Substitutions in a minibinder against an antitoxin SocA-like Panacea domain protein

The target was an antitoxin SocA-like Panacea domain-containing protein from Rhodobacterales.

Target sequence: MTNATAPTTAAAVANAFLDIQAEDHGDFPRIDQMKLYKLVYYAHAWWLAQRDQNLFEEDVHAWPWGPVVPSLYGTFMAAGRGPISGLRATELVSSGMKVSVREPDAPDQDIMTYLRSVWDIHKSFSGVQLSNATHAAGEPWAIVREQYGDLSSKPLIPNPIIQRVFKQKIETQHAIAAG

Starting binder: MRYELGSPAFRRLLYRAHRGEIERIALTLEGVASQYEQELIYFDEFGDDPEARRRTRREYRRALRRVRRARRR

Backbone model:
């Protein structure tokens, strides 16, 4: 879609999930802050595993409640505890000497198709359930937490670690299917 | 080998490799305890609800006792 290393941005992915939810007439826990951050993380993680490419260039960090892209927190913290309403992710756009804030363009249709698959599989889980899953032994967040001892510094979760762990999930599933 | 975006094969992969594991974790004694711990962190990070926090703390303690009891065997 783009000619850059990453085909989209985390802001675009976040807004895409909000749009995908709005189109879905099913019964499921509505996206709150925690659910949004985890959906964005999982979209990035599975893309890394199967495409050997970042979905977006923004960094993922290990926060006490799981993997987060910090720039999204800056936008969505105003939503508080409940379902996100009336908030959209934005990004800085430079035009000559001027910097402005706008919503990113939606991801290309191929990316949207991918994001719908991620949504469909995860939509029935609450943000707390998704966060809990990121804390399991062997998960990228858990590896970083073990390395640092505590997460007060909110350290980076390196993309190679995310990629390695999620590739192992694919290999494990293939081994189970073969066996 | 790369999956086609949105393909049934990719959806089956996600269902088996990830959705199933999330469900399994939520059914273990340790997973239940961990989920309550995450809810307590949620109150610290996204805004407190004192009554809900108190109920959650009570359930967390109960879940921890069940884990400890199971480990004694």
């Amino acid at each position: 879609m783009t000619n850059a290393t990453a085909p989209t941005t985390a802001a675009a992915v976040a807004n895409a999930f909000l749009d995908i939810q709005a189109e879905d007439h099913g019964d499921f826990p509505r996206i709150d802050q925690m659910k949004l951050y985890k959906l964005v993380y999982y979209a990035h993680a599975w893309w890394l595993a199967q495409r050997d490419q970042n979905l977006f260039e923004e960094d993922v960090h290990a926060w006490p409640w799981g993997p987060v892209v910090p720039s999204l927190y800056g936008t969505f913290m105003a939503a508080g505890r409940g379902p996100i309403s009336g908030l959209r992710a934005t990004e800085l756009v430079s035009s000559g000497m001027k910097v402005s804030v706008r919503e990113p363009d939606a991801p290309d249709q191929d990316i949207m198709t991918y994001l719908r698959s991620v949504w469909d599989i995860h939509k029935s889980f609450s943000g707390v359930q998704l966060s809990n899953a990121t804390h399991a032994a062997g998960e990228p967040w858990a590896i970083v937490r073990e390395q640092y001892g505590d997460l007060s510094s909110k350290p980076l979760i390196p993309n190679p670690i995310i990629q390695r762990v999620f590739k192992q999930k694919i290999e494990t599933q293939h081994a189970i299917a073969a066996g | 080998m790369r999956y086609e975006l949105g393909s049934p094969a990719f959806r089956r992969l996600l269902y088996r490799a990830h959705r199933g594991e999330i469900e399994r974790i939520a059914l273990t004694l340790e997973g239940v305890a961990s989920q309550y711990e995450q809810e307590l962190i949620y109150f610290d990070e996204f805004g407190d609800d004192p009554e809900a926090r108190r109920r959650t703390r009570r359930e967390y303690r109960r879940a921890l006792r069940r884990v400890r009891r199971a480990r004694r065997r």

All structures and binding effects here were model predictions, and experiments might show something different.

The first mutant was L14E+H18V. In the binder's first helix, Leu14 lay against target Trp46, Val118 and Ile121, while His18 touched target Tyr42 and hydrogen-bonded to Trp46 and His122. In the presence of these substitutions, predicted binding appeared greatly diminished. Glu14 lost Val118, and Val18 lost Tyr42 and the hydrogen bonds. Putting a carboxylate in a hydrophobic patch and removing polar partners were both plausible costs.

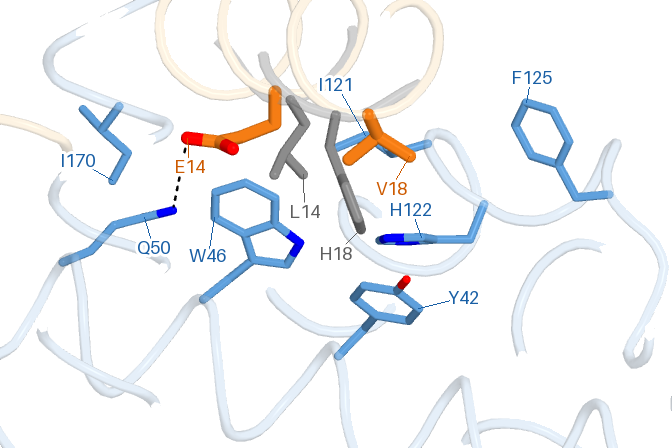
L14E+H18V near target Trp46, Ile121 and His122, with old side chains gray, new ones orange and target residues blue. These views use one predicted model apiece and draw its polar contacts as dashes; a bond that most other predictions lack is treated as absent in the text.

R19Y+I22A changed two first-helix residues resting on target Phe125. Arg19 also hydrogen-bonded to target Ser124 and the Ile121 backbone, and Ile22 reached Ala133. The thing to know about this pair was that it greatly weakened the predicted interaction. The mutant could not be placed reliably, so its contacts were unknown, though alanine may have left a hydrophobic gap.

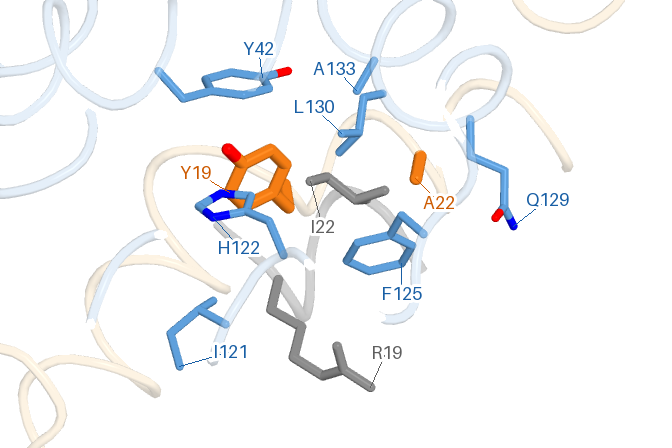
R19Y+I22A laid onto the parent's pose, near target Ile121, Phe125 and Ala133.

R2Y+I22M replaced Ile22 and the N-terminal loop's Arg2, which hydrogen-bonded to the backbone of target Arg51 despite their like charges. With these installed, the binder was predicted to be inferior. Tyr2 hydrogen-bonded to target Asp52 and Met22 added Leu130, but binder His18 lost its bond to Trp46. Flexible methionine may have fitted less snugly than isoleucine.

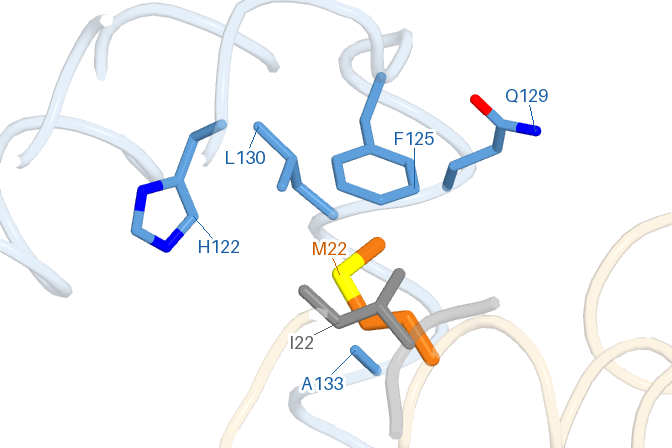
I22M beside target Phe125, Leu130 and Ala133.

R2E+Q35L reversed the charge beside target Arg51 and replaced a second-helix glutamine touching target Val128. Modelled binding appeared diminished. Glu2 formed a salt bridge with Arg51, and Leu35 additionally reached target Gln129 and Asn132. These gains did not explain the decline, although leucine may have suited those polar neighbours poorly.

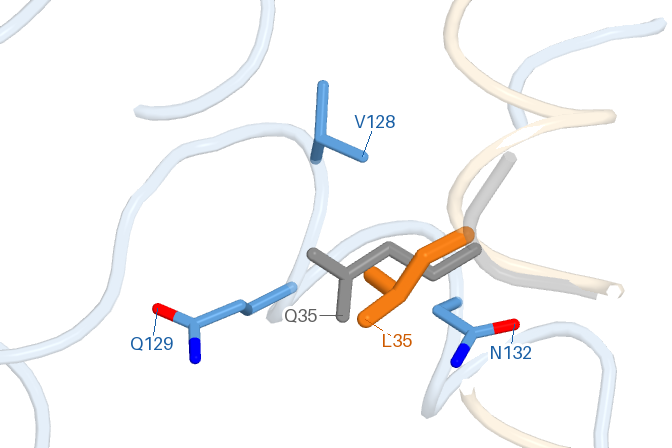
Q35L beside target Val128, Gln129 and Asn132.

R19Y+S34H revisited Arg19 and replaced Ser34, a second-helix hydrogen-bond partner of target Asn132. The pair left the predicted interaction essentially alone, and the parent was retained. Tyr19 lay against target Ile121 and Phe125 without arginine's hydrogen bonds, while His34 bonded to His135. This cast suspicion on I22A in the earlier tyrosine mutant, unless His34 was compensating here.

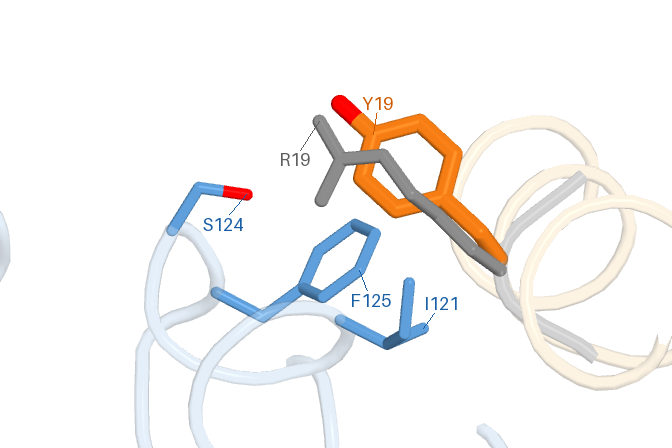
R19Y beside target Ile121, Ser124 and Phe125.

E23R+D49I altered first-helix Glu23, which rested on target Phe125, and loop residue Asp49, which grazed target Arg81. The result was a roughly equivalent binder in the model, and it was not kept. Arg23 still met Phe125, and Ile49 settled against Arg81. Position 23 perhaps needed side-chain length more than a particular charge.

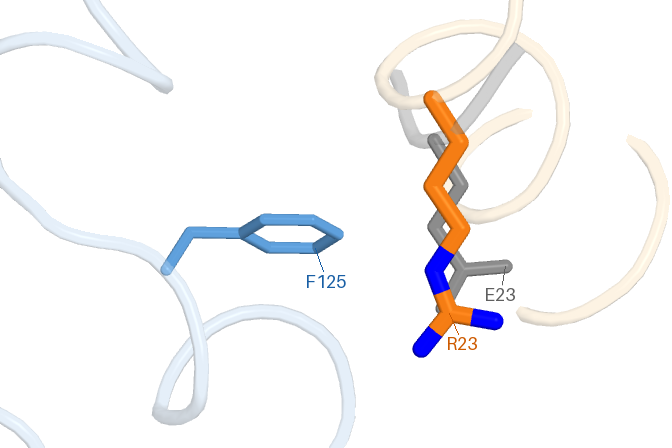
E23R beside target Phe125.

E45D+D49N shortened second-helix Glu45, which lay against target Trp65, and neutralized Asp49 near target Arg81. In their presence, predicted binding appeared reduced. Asp45 gained a hydrogen bond to Trp65, but Asn49 made no lasting contact, and binder Phe46 lost target Met34. The shorter acid may have shifted this end of the helix unfavourably.

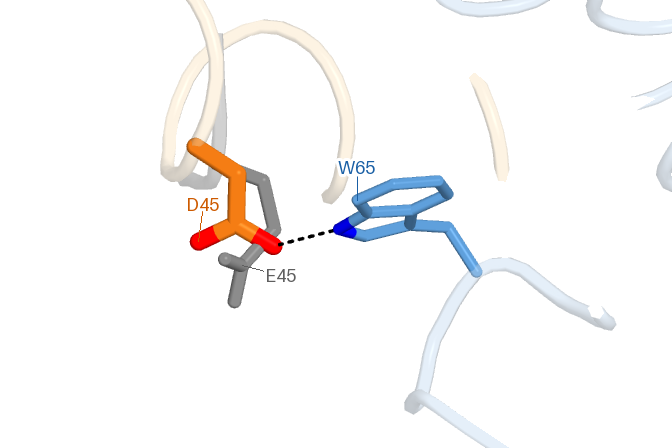
E45D beside target Trp65.

R19H+A26N replaced Arg19, beside target Ile121, Ser124 and Phe125, and first-helix Ala26, which had no persistent target contact. This pair strengthened the predicted interaction and became the new parent. His19 kept the contacts with Ile121 and Phe125 but not the hydrogen bonds. Asn26 bonded to target Asn132 and the Gln129 backbone, and binder Ile22 gained Leu130. An amide reaching polar partners from an unused position was a likely benefit, though neither substitution was tested alone.

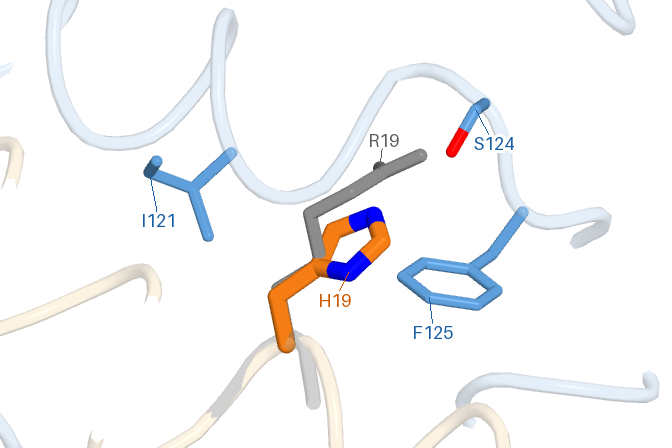
R19H beside target Ile121, Ser124 and Phe125.

L5P+L13W changed loop residue Leu5, which touched target Trp47, Arg51, Asp110 and Tyr114, and first-helix Leu13, which touched target Ile170 and Gln173. With these installed, the binder was predicted to be superior, and both were carried forward. Pro5 only brushed target His174, while Trp13 hydrogen-bonded to Gln173 and covered Ile176 and Ala177. Binder Phe10 now met target Ile170, Gln173 and His174. The N-terminal region had apparently resettled on the target's C-terminal helix, where broad aromatic rings may have outweighed the lost leucine contacts.

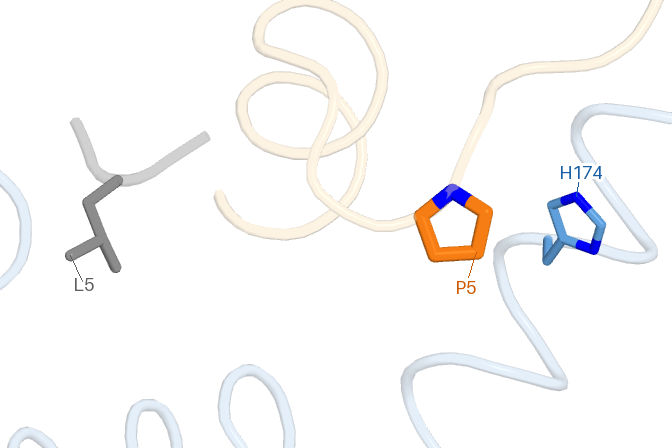
L5P near target His174, with the old binder laid onto the new pose.

R11K+R24E affected two first-helix arginines: Arg11 by now only skimmed target Gln50, and Arg24 had no stable target contact. Computed binding appeared diminished. Neither new residue engaged the target, so direct contacts offered no explanation. Elsewhere, binder His18 lost its bond to target Trp46 and Ile22 lost Leu130, suggesting an indirect effect.

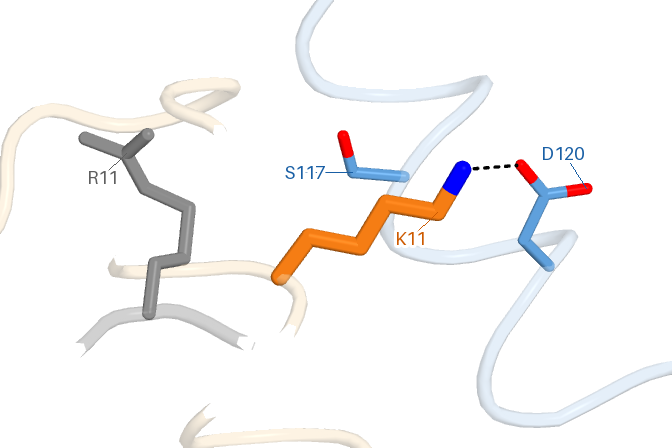
R11K near target Ser117 and Asp120, with the old binder laid onto the new pose.

Y42W+F46K replaced two second-helix aromatics. Binder Tyr42 touched target Met34 and Arg81, and Phe46 touched target Gln33, Tyr73, Gly80 and Arg81. The pair sharply weakened the predicted interaction. Trp42 added target Gln33 and Trp65, while Lys46 hydrogen-bonded to Tyr73 but lost Gln33 and Gly80. Trading a ring for a positive charge beside Arg81 was probably costly, and tryptophan may have crowded the site.

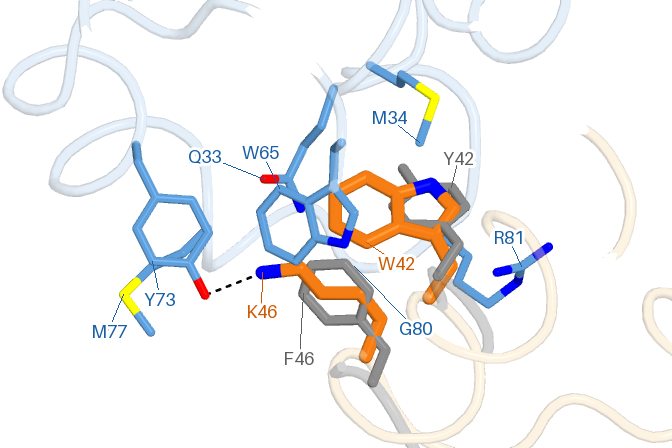
Y42W+F46K among target Met34, Trp65, Tyr73 and Arg81.

E39W+F43W enlarged second-helix residues touching target Val128 and Arg81, respectively. The binder was predicted to be far inferior. Each tryptophan merely kept its predecessor's partner, so the contacts did not account for the drop. Removing an acid near Arg81, with which Glu39 paired in some models, may have contributed.

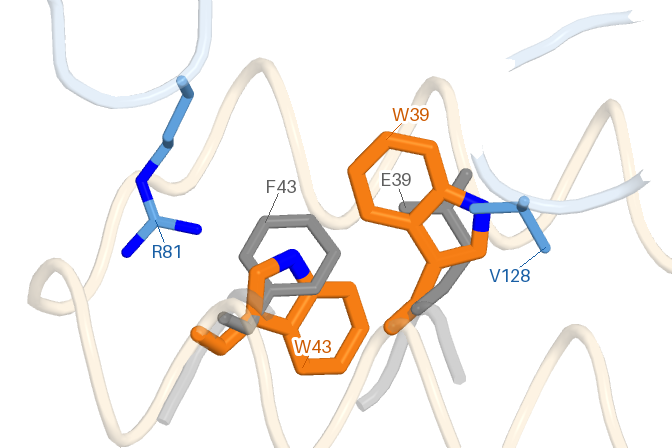
E39W+F43W beside target Arg81 and Val128.

F10R+Q35R replaced Phe10, seated against target Ile170, Gln173 and His174, and Gln35, now against target Val128 and Asn132. In their presence, modelled binding appeared greatly diminished. Arg35 kept the same neighbours, but Arg10 retained only a glancing contact with His174. Loss of the aromatic cover over Ile170 seemed the likelier cause.

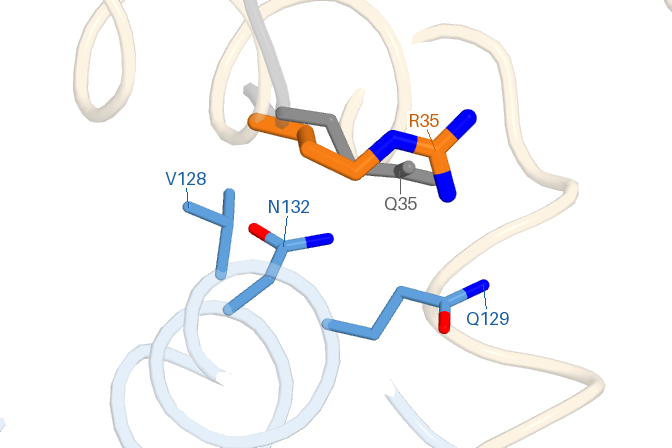
Q35R beside target Val128, Gln129 and Asn132.

I25V+F46M trimmed first-helix Ile25, which touched target Ala133, and replaced Phe46 beside target Tyr73 and Arg81. This greatly weakened the predicted interaction. Val25 met target Asn132 instead, and Met46 touched Trp65 and Tyr73 but lost Gln33, Gly80 and Arg81. As with lysine, a flexible chain seemed a poor replacement for the flat ring, although valine could have shared the blame.

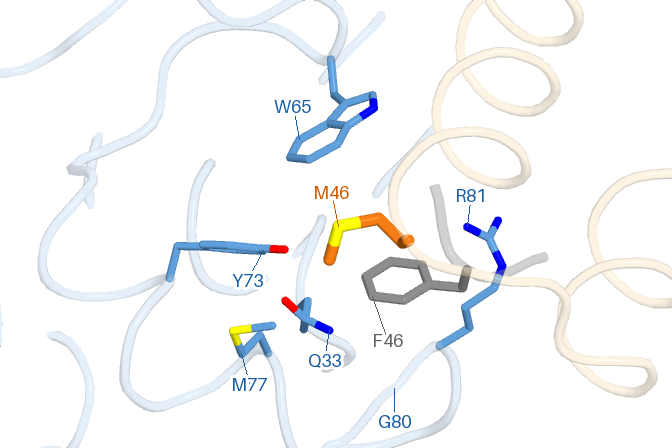
F46M among target Trp65, Tyr73 and Arg81.

N26Y+Q38F exchanged two amides for rings. Asn26 hydrogen-bonded to target Gln129 and Asn132, and second-helix Gln38 to target Ser131 and His135. With these installed, the binder was expected to be much inferior. Tyr26 preserved its position's hydrogen bonds, whereas Phe38 spread toward target Trp65 but could form none. Covering Ser131 and His135 without satisfying them was a plausible penalty.

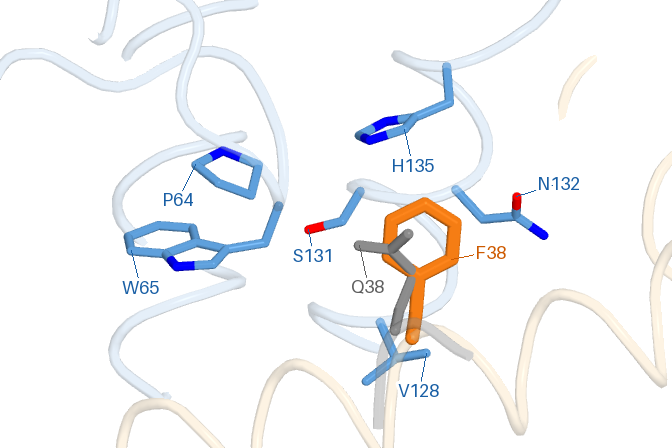
Q38F among target Trp65, Ser131 and His135.

Y15F+H18F removed polar groups from the first helix. Tyr15 touched target Trp46 and Ile121 and hydrogen-bonded to Gln50, while His18 bonded to target Trp46 and His122. Predicted binding appeared severely diminished. Phe15 kept only Ile121, and Phe18 kept its neighbours without the bonds. Together with the Val18 mutant, this suggested that hydrophobic contact alone was insufficient here.

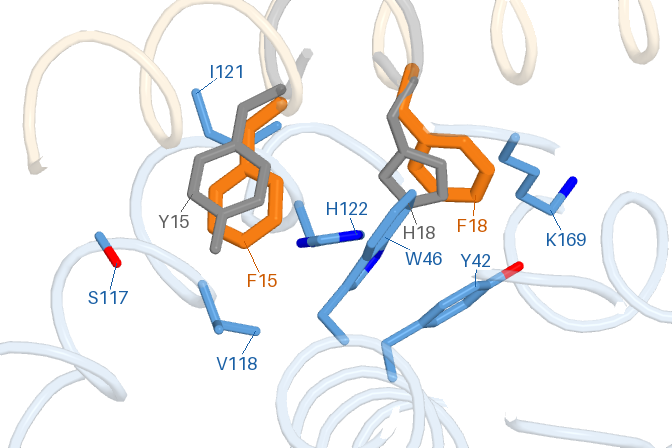
Y15F+H18F near target Tyr42, Trp46, Ile121 and His122.

Y3V+E23D shortened loop residue Tyr3, against target Ala177, and Glu23, against target Phe125. The pair weakened the predicted interaction. Both contacts survived, and the Val3 backbone gained a hydrogen bond to target His174, leaving no obvious cause. Shorter side chains may have covered less surface, consistent with the tolerance of long Arg23.

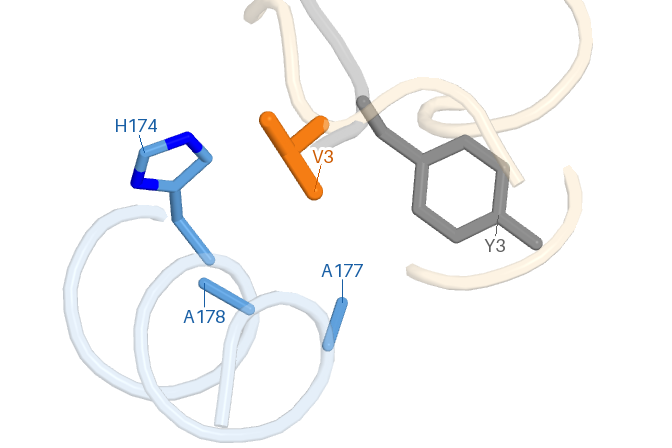
Y3V beside target His174, Ala177 and Ala178.

The best design overall carried L5P+L13W+R19H+A26N and was predicted to bind better than the start, with a confidently modelled interface.

Final binder: MRYEPGSPAFRRWLYRAHHGEIERINLTLEGVASQYEQELIYFDEFGDDPEARRRTRREYRRALRRVRRARRR

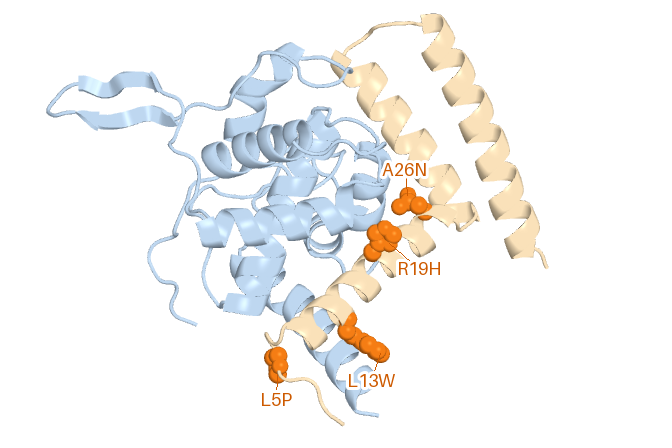
The final complex, with the target pale blue, the binder pale orange and side chains that differ from the start as orange spheres.

Because substitutions came in pairs, the preferences of single positions remained inferences. The predictions favored aromatics at binder positions 10 and 13 against the target's C-terminal helix, and Leu14, Tyr15 and His18 around target Trp46, combining hydrophobic contact with hydrogen bonding. They favored isoleucines at 22 and 25 near target Ala133, and the amides Asn26 and Gln38 facing the polar stretch from target Gln129 to His135. Binder Tyr42, Phe43 and Phe46 suited the surface around target Arg81. Position 19 accepted several side chains, and 23 accepted long ones of either charge.

The predictions disfavored charges at binder positions 10, 14 and 46, nonpolar replacements at 18 and 38, smaller residues at 22 and 25, and tryptophans along the second helix. Extra contacts alone did not ensure better predicted binding.